Biochemist: A tyrosine on one of the target's strands lies beneath the binder's second helix. The target is an L,D-TPase catalytic domain-containing protein from Thermoanaerobacterium, and the design is a 92-residue minibinder.

Target sequence: MSIPRDYTIYANFYTSRDYKGNLTLRDSNGFIVFGPVECLGRGTSDANNNYDHTNWMLIDADTPTGTYYTSIGSILSPLSSYGPNPVIELDPVGGNALLAANNGRSGFLIHGGDPDANANDIWYPLRPTYGCIRLSNNNQQALIAKIKSISIEGLGVLYVNNSL

Starting binder: MDKIDIVEKYKDKAVELFKDEAKSKKELLRLELIATELLFESIDAINNGNKSAEETKKFDEKELKKFLTEEKKEKFDEIFEEFLKEIKELLK

Backbone model:
């Protein structure tokens, strides 16, 4: 028996990942059961290294658009980077996500972490990752709790898009 | 009704075309994912003129059509045109 897909996450972004997007969780009937909440899919920034964080093929660049299978992972260290809640593990299975994975990218997650210290940053209070989607710690906690309430196995799908 | 609701609606319509063509639940889920990606890349292409989105859209459409009879390809094109009309009206 195939493992059922019990929920769908949409992570919706502007073309520029400097701006926060929004994330929603939908149940198996398509109804929004959590969100919209702010999320950031901005990879690392290297102002002096000519690093093109918009190139899906590059390690640590922005979270690629496309499709991912999701599962609930463990709490990862350090908590300052990942937050105190379980991560959501992302398995790239389609579109640019799969192309990026075939090109060597891995380790895609949805997770929390300490808030940005600089209120002047466009993405405040979230901050860039190395290619993961970041939520606030409170929103990660609530997302995990909601997934567990609607999905016995915690298995679902994520669509990442730049359709904002 | 927002963009995501429209995507969900047309994803469901497209999945109905593949229900009898897919050989397993795993294959049907795969086709559903590709269909959803096509719909999002179409929005991105319209909204932002994104060249990468246009290339991904063309690839996904080709992959989906491999699983359809000629009759169902016609129905797919009708569904996709309806989707484009709804999205373009929303983006006005």
């Amino acid at each position: 028996m195939s493992i059922p897909r019990d929920y769908t996450i949409y992570a919706n972004f502007y073309t520029s990942r400097d701006y926060k997007g929004n994330l929603t969780l939908r149940d198996s009937n398509g109804f929004i059961v959590f969100g919209p909440v702010e999320c950031l899919g901005r990879g690392t920034s290297d102002a002096n290294n000519n690093y093109d964080h918009t190139n899906w093929m590059l390690i640590d660049a922005d979270t690629p658009t496309g499709t991912y299978y999701t599962s609930i992972g463990s709490i990862l260290s350090p908590l300052s980077s990942y937050g105190p809640n379980p991560v959501i593990e992302l398995d790239p299975v389609g579109g640019n996500a799969l192309l990026a994975a075939n090109n060597g990218r891995s380790g895609f997650l949805i997770h929390g972490g300490d808030p940005d210290a600089n209120a002047n940053d466009i993405w405040y209070p979230l901050r860039p990752t190395y290619g993961c989607i970041r939520l606030s710690n409170n929103n990660q906690q609530a997302l995990i709790a909601k997934i567990k309430s609607i999905s016995i196995e915690g298995l679902g799908v994520l669509y990442v898009n730049n359709s904002l | 009704m927002d963009k995501i609701d429209i995507v969900e609606k047309y994803k469901d319509k497209a999945v109905e075309l593949f229900k009898d063509e897919a050989k397993s639940k795993k294959e049907l889920l795969r086709l559903e994912l590709i269909a959803t990606e096509l719909l999002f890349e179409s929005i991105d292409a319209i909204n932002n003129g994104n060249k990468s989105a246009e290339e991904t859209k063309k690839f996904d459409e080709k992959e989906l059509k491999k699983f359809l009879t000629e009759e169902k390809k016609e129905k797919f094109d009708e569904i996709f045109e309806e989707f484009l009309k709804e999205i373009k009206e929303l983006l006005k």

Structural biologist: That is the target's Tyr159, contacted by the binder's Leu33, Thr36 and Phe40. All structures and binding effects here come from computation, not measurement.

Biochemist: The binder's Glu32, in helix 2, only grazes that tyrosine. Is Glu32→Asn predicted to outperform the starting design?

Structural biologist: No, it underperforms by a wide margin, with no reliable placement on the target. Losing the negative charge near the target's Arg5 may be the cause.

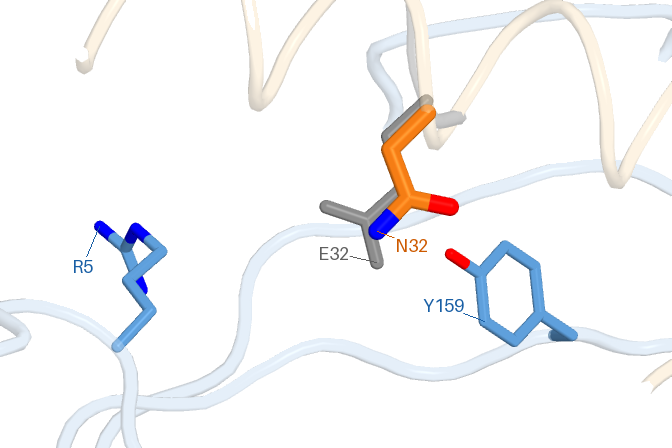
Glu32→Asn near target Arg5 and Tyr159, with the old side chain gray, the new one orange and target residues blue. Throughout, dashed lines are the polar contacts of just the one model drawn; only those that persist from model to model count as bonds in the text.

Biochemist: Phe40, on the same helix, rests against target Tyr10, Tyr159 and Asn161. What is expected of Phe40→Tyr?

Structural biologist: Binding is likely much impaired, and the docking becomes uncertain. This spot may be too closely fitted to accept an added polar hydroxyl.

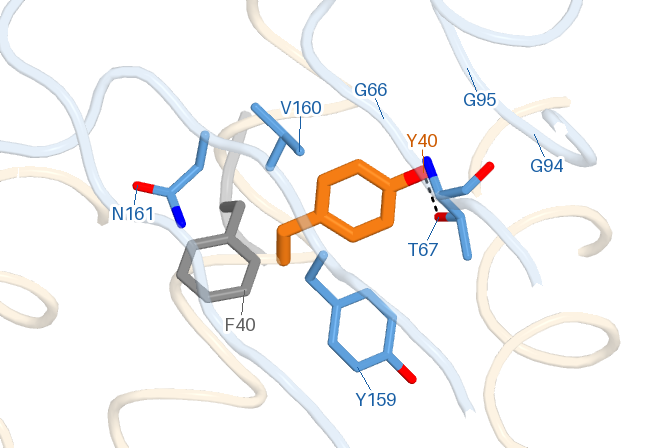
Phe40→Tyr with target residues including Thr67, Tyr159 and Asn161.

Biochemist: Leu29, also in helix 2, leans on target Tyr69. How would you characterise Leu29→Met?

Structural biologist: Unfavourable: predicted binding suffers. Methionine keeps Tyr69 and also reaches target Ile3, so the contacts don't explain the loss. Leucine's branched shape may fit better.

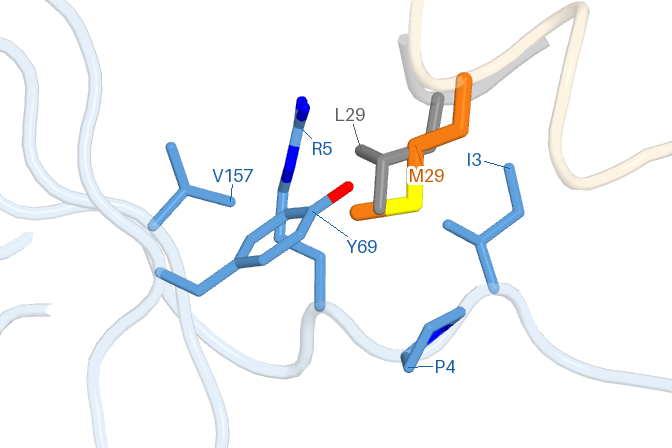
Leu29→Met with target Ile3, Pro4, Arg5, Tyr69 and Val157.

Biochemist: Its neighbour Arg30 has no lasting contact with the target. True or false: Arg30→Ser strengthens predicted binding.

Structural biologist: False; it is essentially unchanged. Serine makes no lasting contact either, which probably explains the tolerance. The working design keeps arginine.

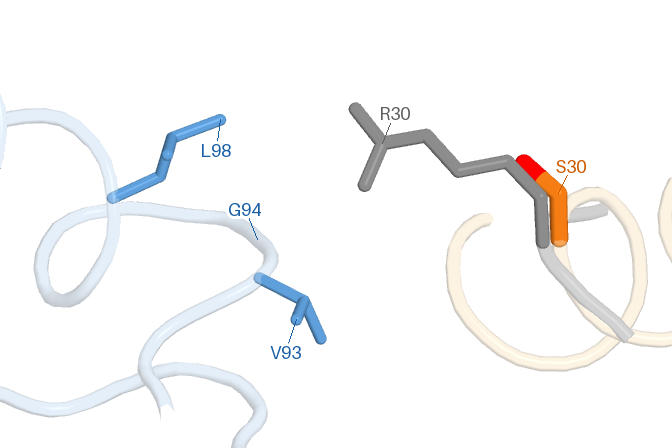
Arg30→Ser near target Val93, Gly94 and Leu98.

Biochemist: Further along helix 2, Glu41 brushes target Thr65 and Asn96. Does Glu41→His favour or disfavour binding?

Structural biologist: It disfavours binding in the prediction, and no convincing complex emerges. Such light contacts say little about why, though the charge or flexibility of glutamate could matter.

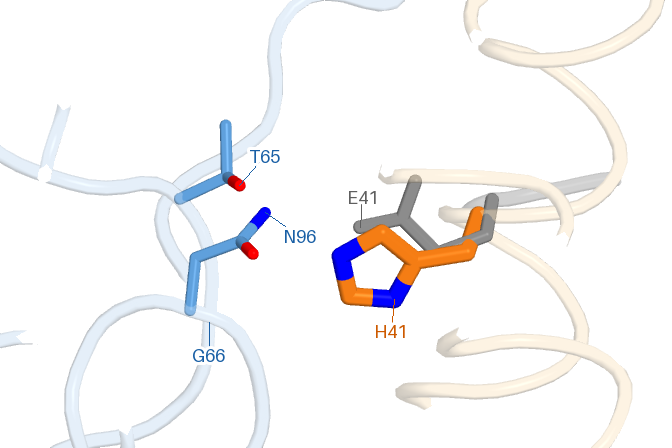
Glu41→His near target Thr65, Gly66 and Asn96.

Biochemist: Back to the binder's Leu29, against target Tyr69. Would Leu29→Ala damage binding?

Structural biologist: It would; modelled binding suffers and the placement is unreliable. Alanine is probably too short to cover the ring. With methionine also worse, the position seems to need leucine's particular size and shape.

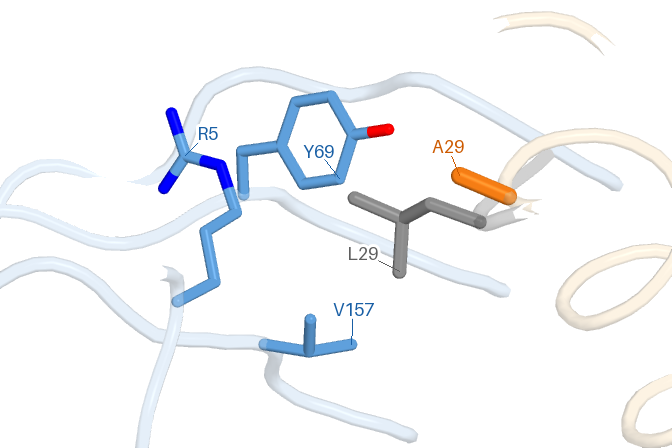
Leu29→Ala with target Arg5, Tyr69 and Val157.

Biochemist: In helix 1, Ile4 sits against target Tyr10 and Asn12. Does the Ile4→His variant beat the working design?

Structural biologist: No, it is predicted to bind far worse, without a dependable binding mode. A flat, polar ring presumably cannot reproduce isoleucine's compact hydrophobic fit.

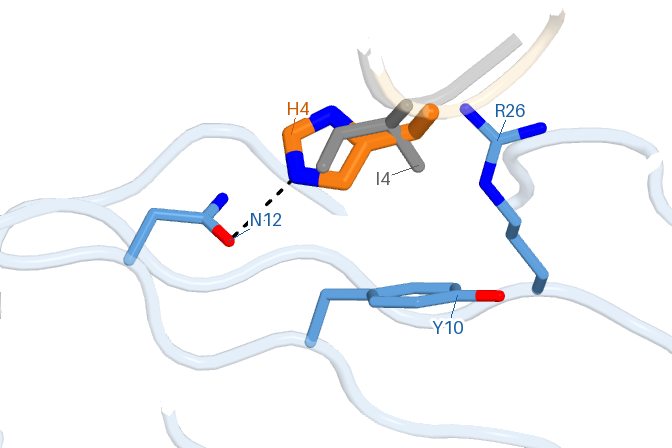
Ile4→His with target Tyr10, Asn12 and Arg26.

Biochemist: What is the expected outcome of Glu32→Phe, again at the binder position that skims target Tyr159?

Structural biologist: Likely severely impaired, with no trustworthy docking. A small polar residue and a large aromatic one both fare badly here, which points to the carboxylate they both lack.

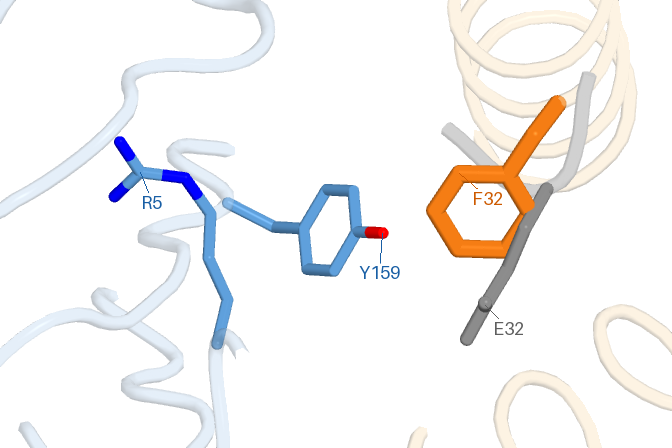
Glu32→Phe near target Arg5 and Tyr159.

Biochemist: And the effect of Phe40→Asp, replacing the binder ring that meets target Tyr10, Tyr159 and Asn161?

Structural biologist: Strongly unfavourable for computed binding, and the complex is again unresolved. Aspartate removes the ring and brings charge to an aromatic surface. Together with the tyrosine result, this suggests a need for a wholly nonpolar side chain.

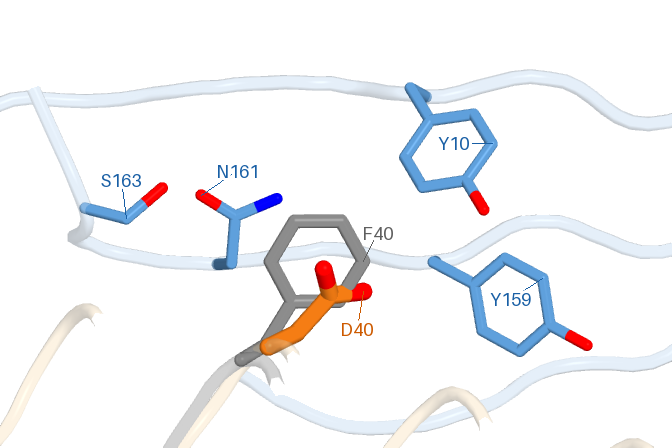
Phe40→Asp with target Tyr10, Tyr159, Asn161 and Ser163.

Biochemist: Lys11, in helix 1, makes only glancing contact with target Tyr10. True or false: Lys11→Phe strengthens binding.

Structural biologist: False; predicted binding gets much weaker, and the binder finds no well-defined position. That faint contact doesn't account for so large an effect.

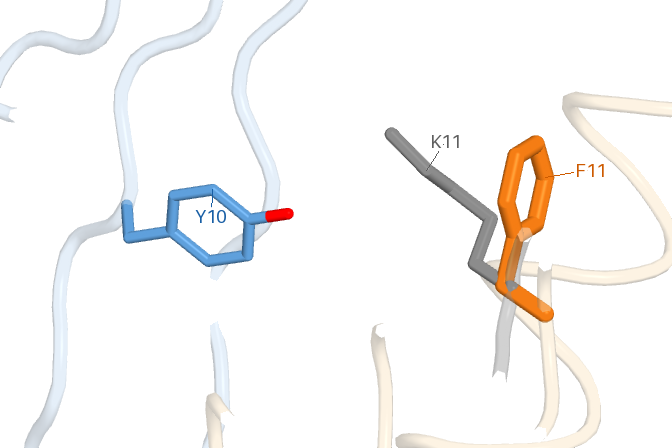
Lys11→Phe beside target Tyr10.

Biochemist: In helix 3, Ser52 lies just within reach of target Trp56 and Asn96. Which way does Ser52→Glu push binding?

Structural biologist: It favours predicted binding and joins the working design. The glutamate holds no steady contact itself, but in helix 2, Lys25 and Leu28 now meet target Met1, and Leu29 meets target Pro4. The benefit looks indirect, perhaps through steadying helix 3.

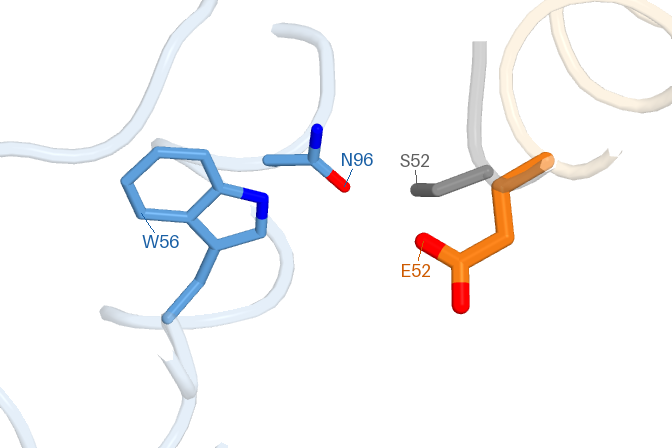
Ser52→Glu near target Trp56 and Asn96.

Biochemist: So the binder's Leu28 now rests on target Met1. On that background, does Leu28→Met damage binding?

Structural biologist: It does; expected binding suffers badly. The methionine has no stable partner, and the Lys25 and Leu29 contacts with target Met1 and Pro4 disappear. Binder Lys11 also stops sitting close to the like-charged target Arg5, evidently without compensating. The more flexible side chain may seat helix 2 less well.

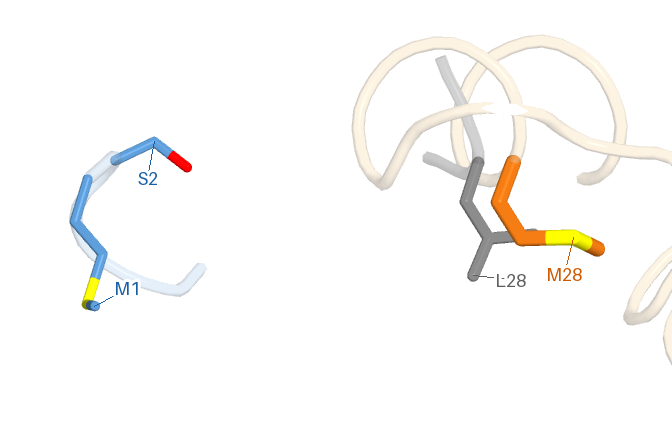
Leu28→Met near target Met1 and Ser2.

Biochemist: Returning to the binder's Ile4, on target Tyr10 and Asn12, does Ile4→Leu outperform the working design?

Structural biologist: No, it underperforms in the prediction. Leucine touches both of the same residues, so the contacts offer no explanation. Given the histidine result too, isoleucine's branching close to the backbone may matter as well as its hydrophobicity.

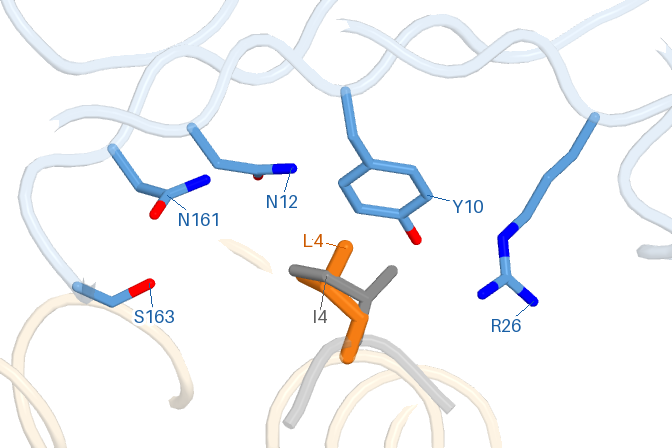
Ile4→Leu with target residues including Tyr10, Asn12 and Arg26.

Biochemist: Thr56, in the binder's helix 3, has no persistent target contact. What do you expect from Thr56→Met?

Structural biologist: Binding is likely improved, and the substitution is kept alongside Glu52. Methionine reaches target Gly95 and Leu99, while binder Glu37 gains a hydrogen bond to target Thr67 and lies against Gly94. The longer nonpolar chain plausibly spans a gap that threonine cannot. The recently gained contacts with target Met1 and Pro4 are lost, so they appear dispensable here.

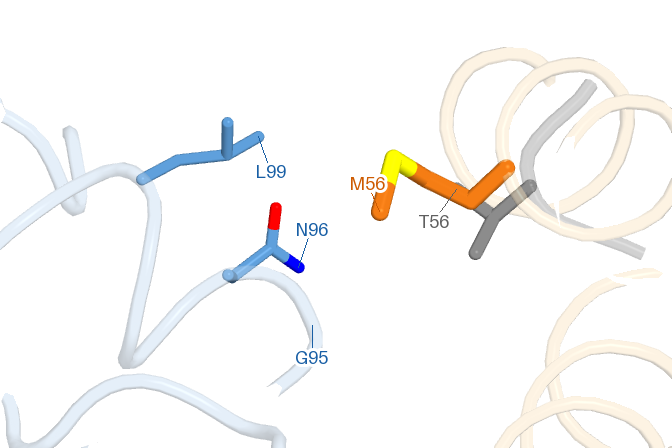
Thr56→Met with target Gly95, Asn96 and Leu99.

Biochemist: Phe59, on the same helix, also stays clear of the target. How would you describe the effect of Phe59→Ala?

Structural biologist: Highly favourable: predicted binding improves greatly, and it is carried forward. Alanine doesn't engage the target either. However, binder Val15 gains target Ile3, and Lys25 meets target Met1 and Pro4, while Met56 leaves target Leu99. Removing the bulky ring may let the helices settle differently, though the contacts don't establish that.

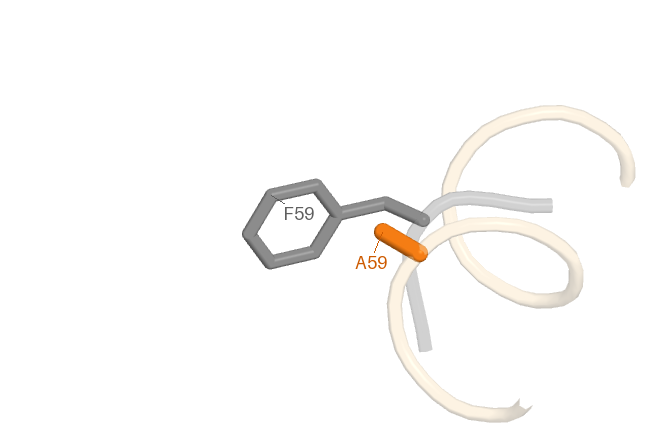
Phe59→Ala, with no target residue close enough to be drawn.

Biochemist: Which design is best overall?

Structural biologist: The one with Ser52→Glu + Thr56→Met + Phe59→Ala, all in helix 3. It is predicted to bind far better than the start, with a confidently modelled interface.

Final binder: MDKIDIVEKYKDKAVELFKDEAKSKKELLRLELIATELLFESIDAINNGNKEAEEMKKADEKELKKFLTEEKKEKFDEIFEEFLKEIKELLK

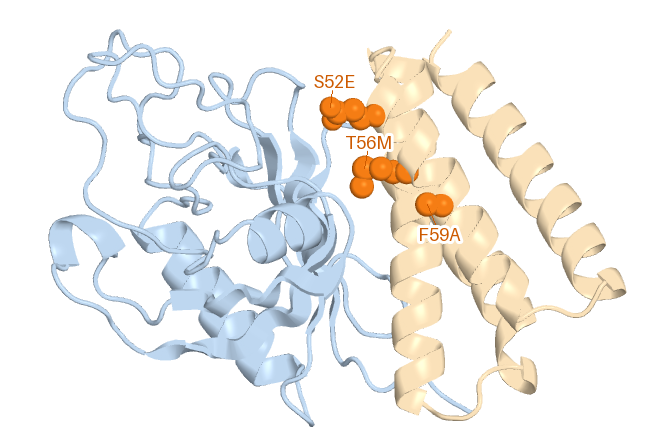
The final complex, with the target pale blue, the binder pale orange and the side chains that differ from the start as orange spheres.

Biochemist: What does this target want from a binder?

Structural biologist: The predictions favour closely fitted nonpolar side chains over the target's tyrosines: Ile4 on Tyr10, Leu29 on Tyr69, and Phe40 against Tyr10 and Tyr159. Binder Leu28 covers target Met1 and Ile3. An acid is preferred at binder position 32, where glutamate forms a salt bridge with target Arg5 in the final model.

Other contacts are modelled but untested by substitution. Binder Leu33 lies on target Tyr69, Val157 and Tyr159, and Asp5 pairs with target Arg26. Binder Glu8 and Thr36 hydrogen-bond to target Tyr10 and Tyr159 respectively, Glu37 to the backbone of target Gly95, and Lys3, Asn47 and Asn48 to the backbone of the target's C-terminal tail.

In helix 3, the predictions favour glutamate at 52, methionine at 56 reaching target Gly95 and Asn96, and a small alanine at 59. They argue against polar groups at binder positions 4 and 40, against phenylalanine for Lys11 or histidine for Glu41, and against even conservative swaps at Ile4, Leu28 and Leu29.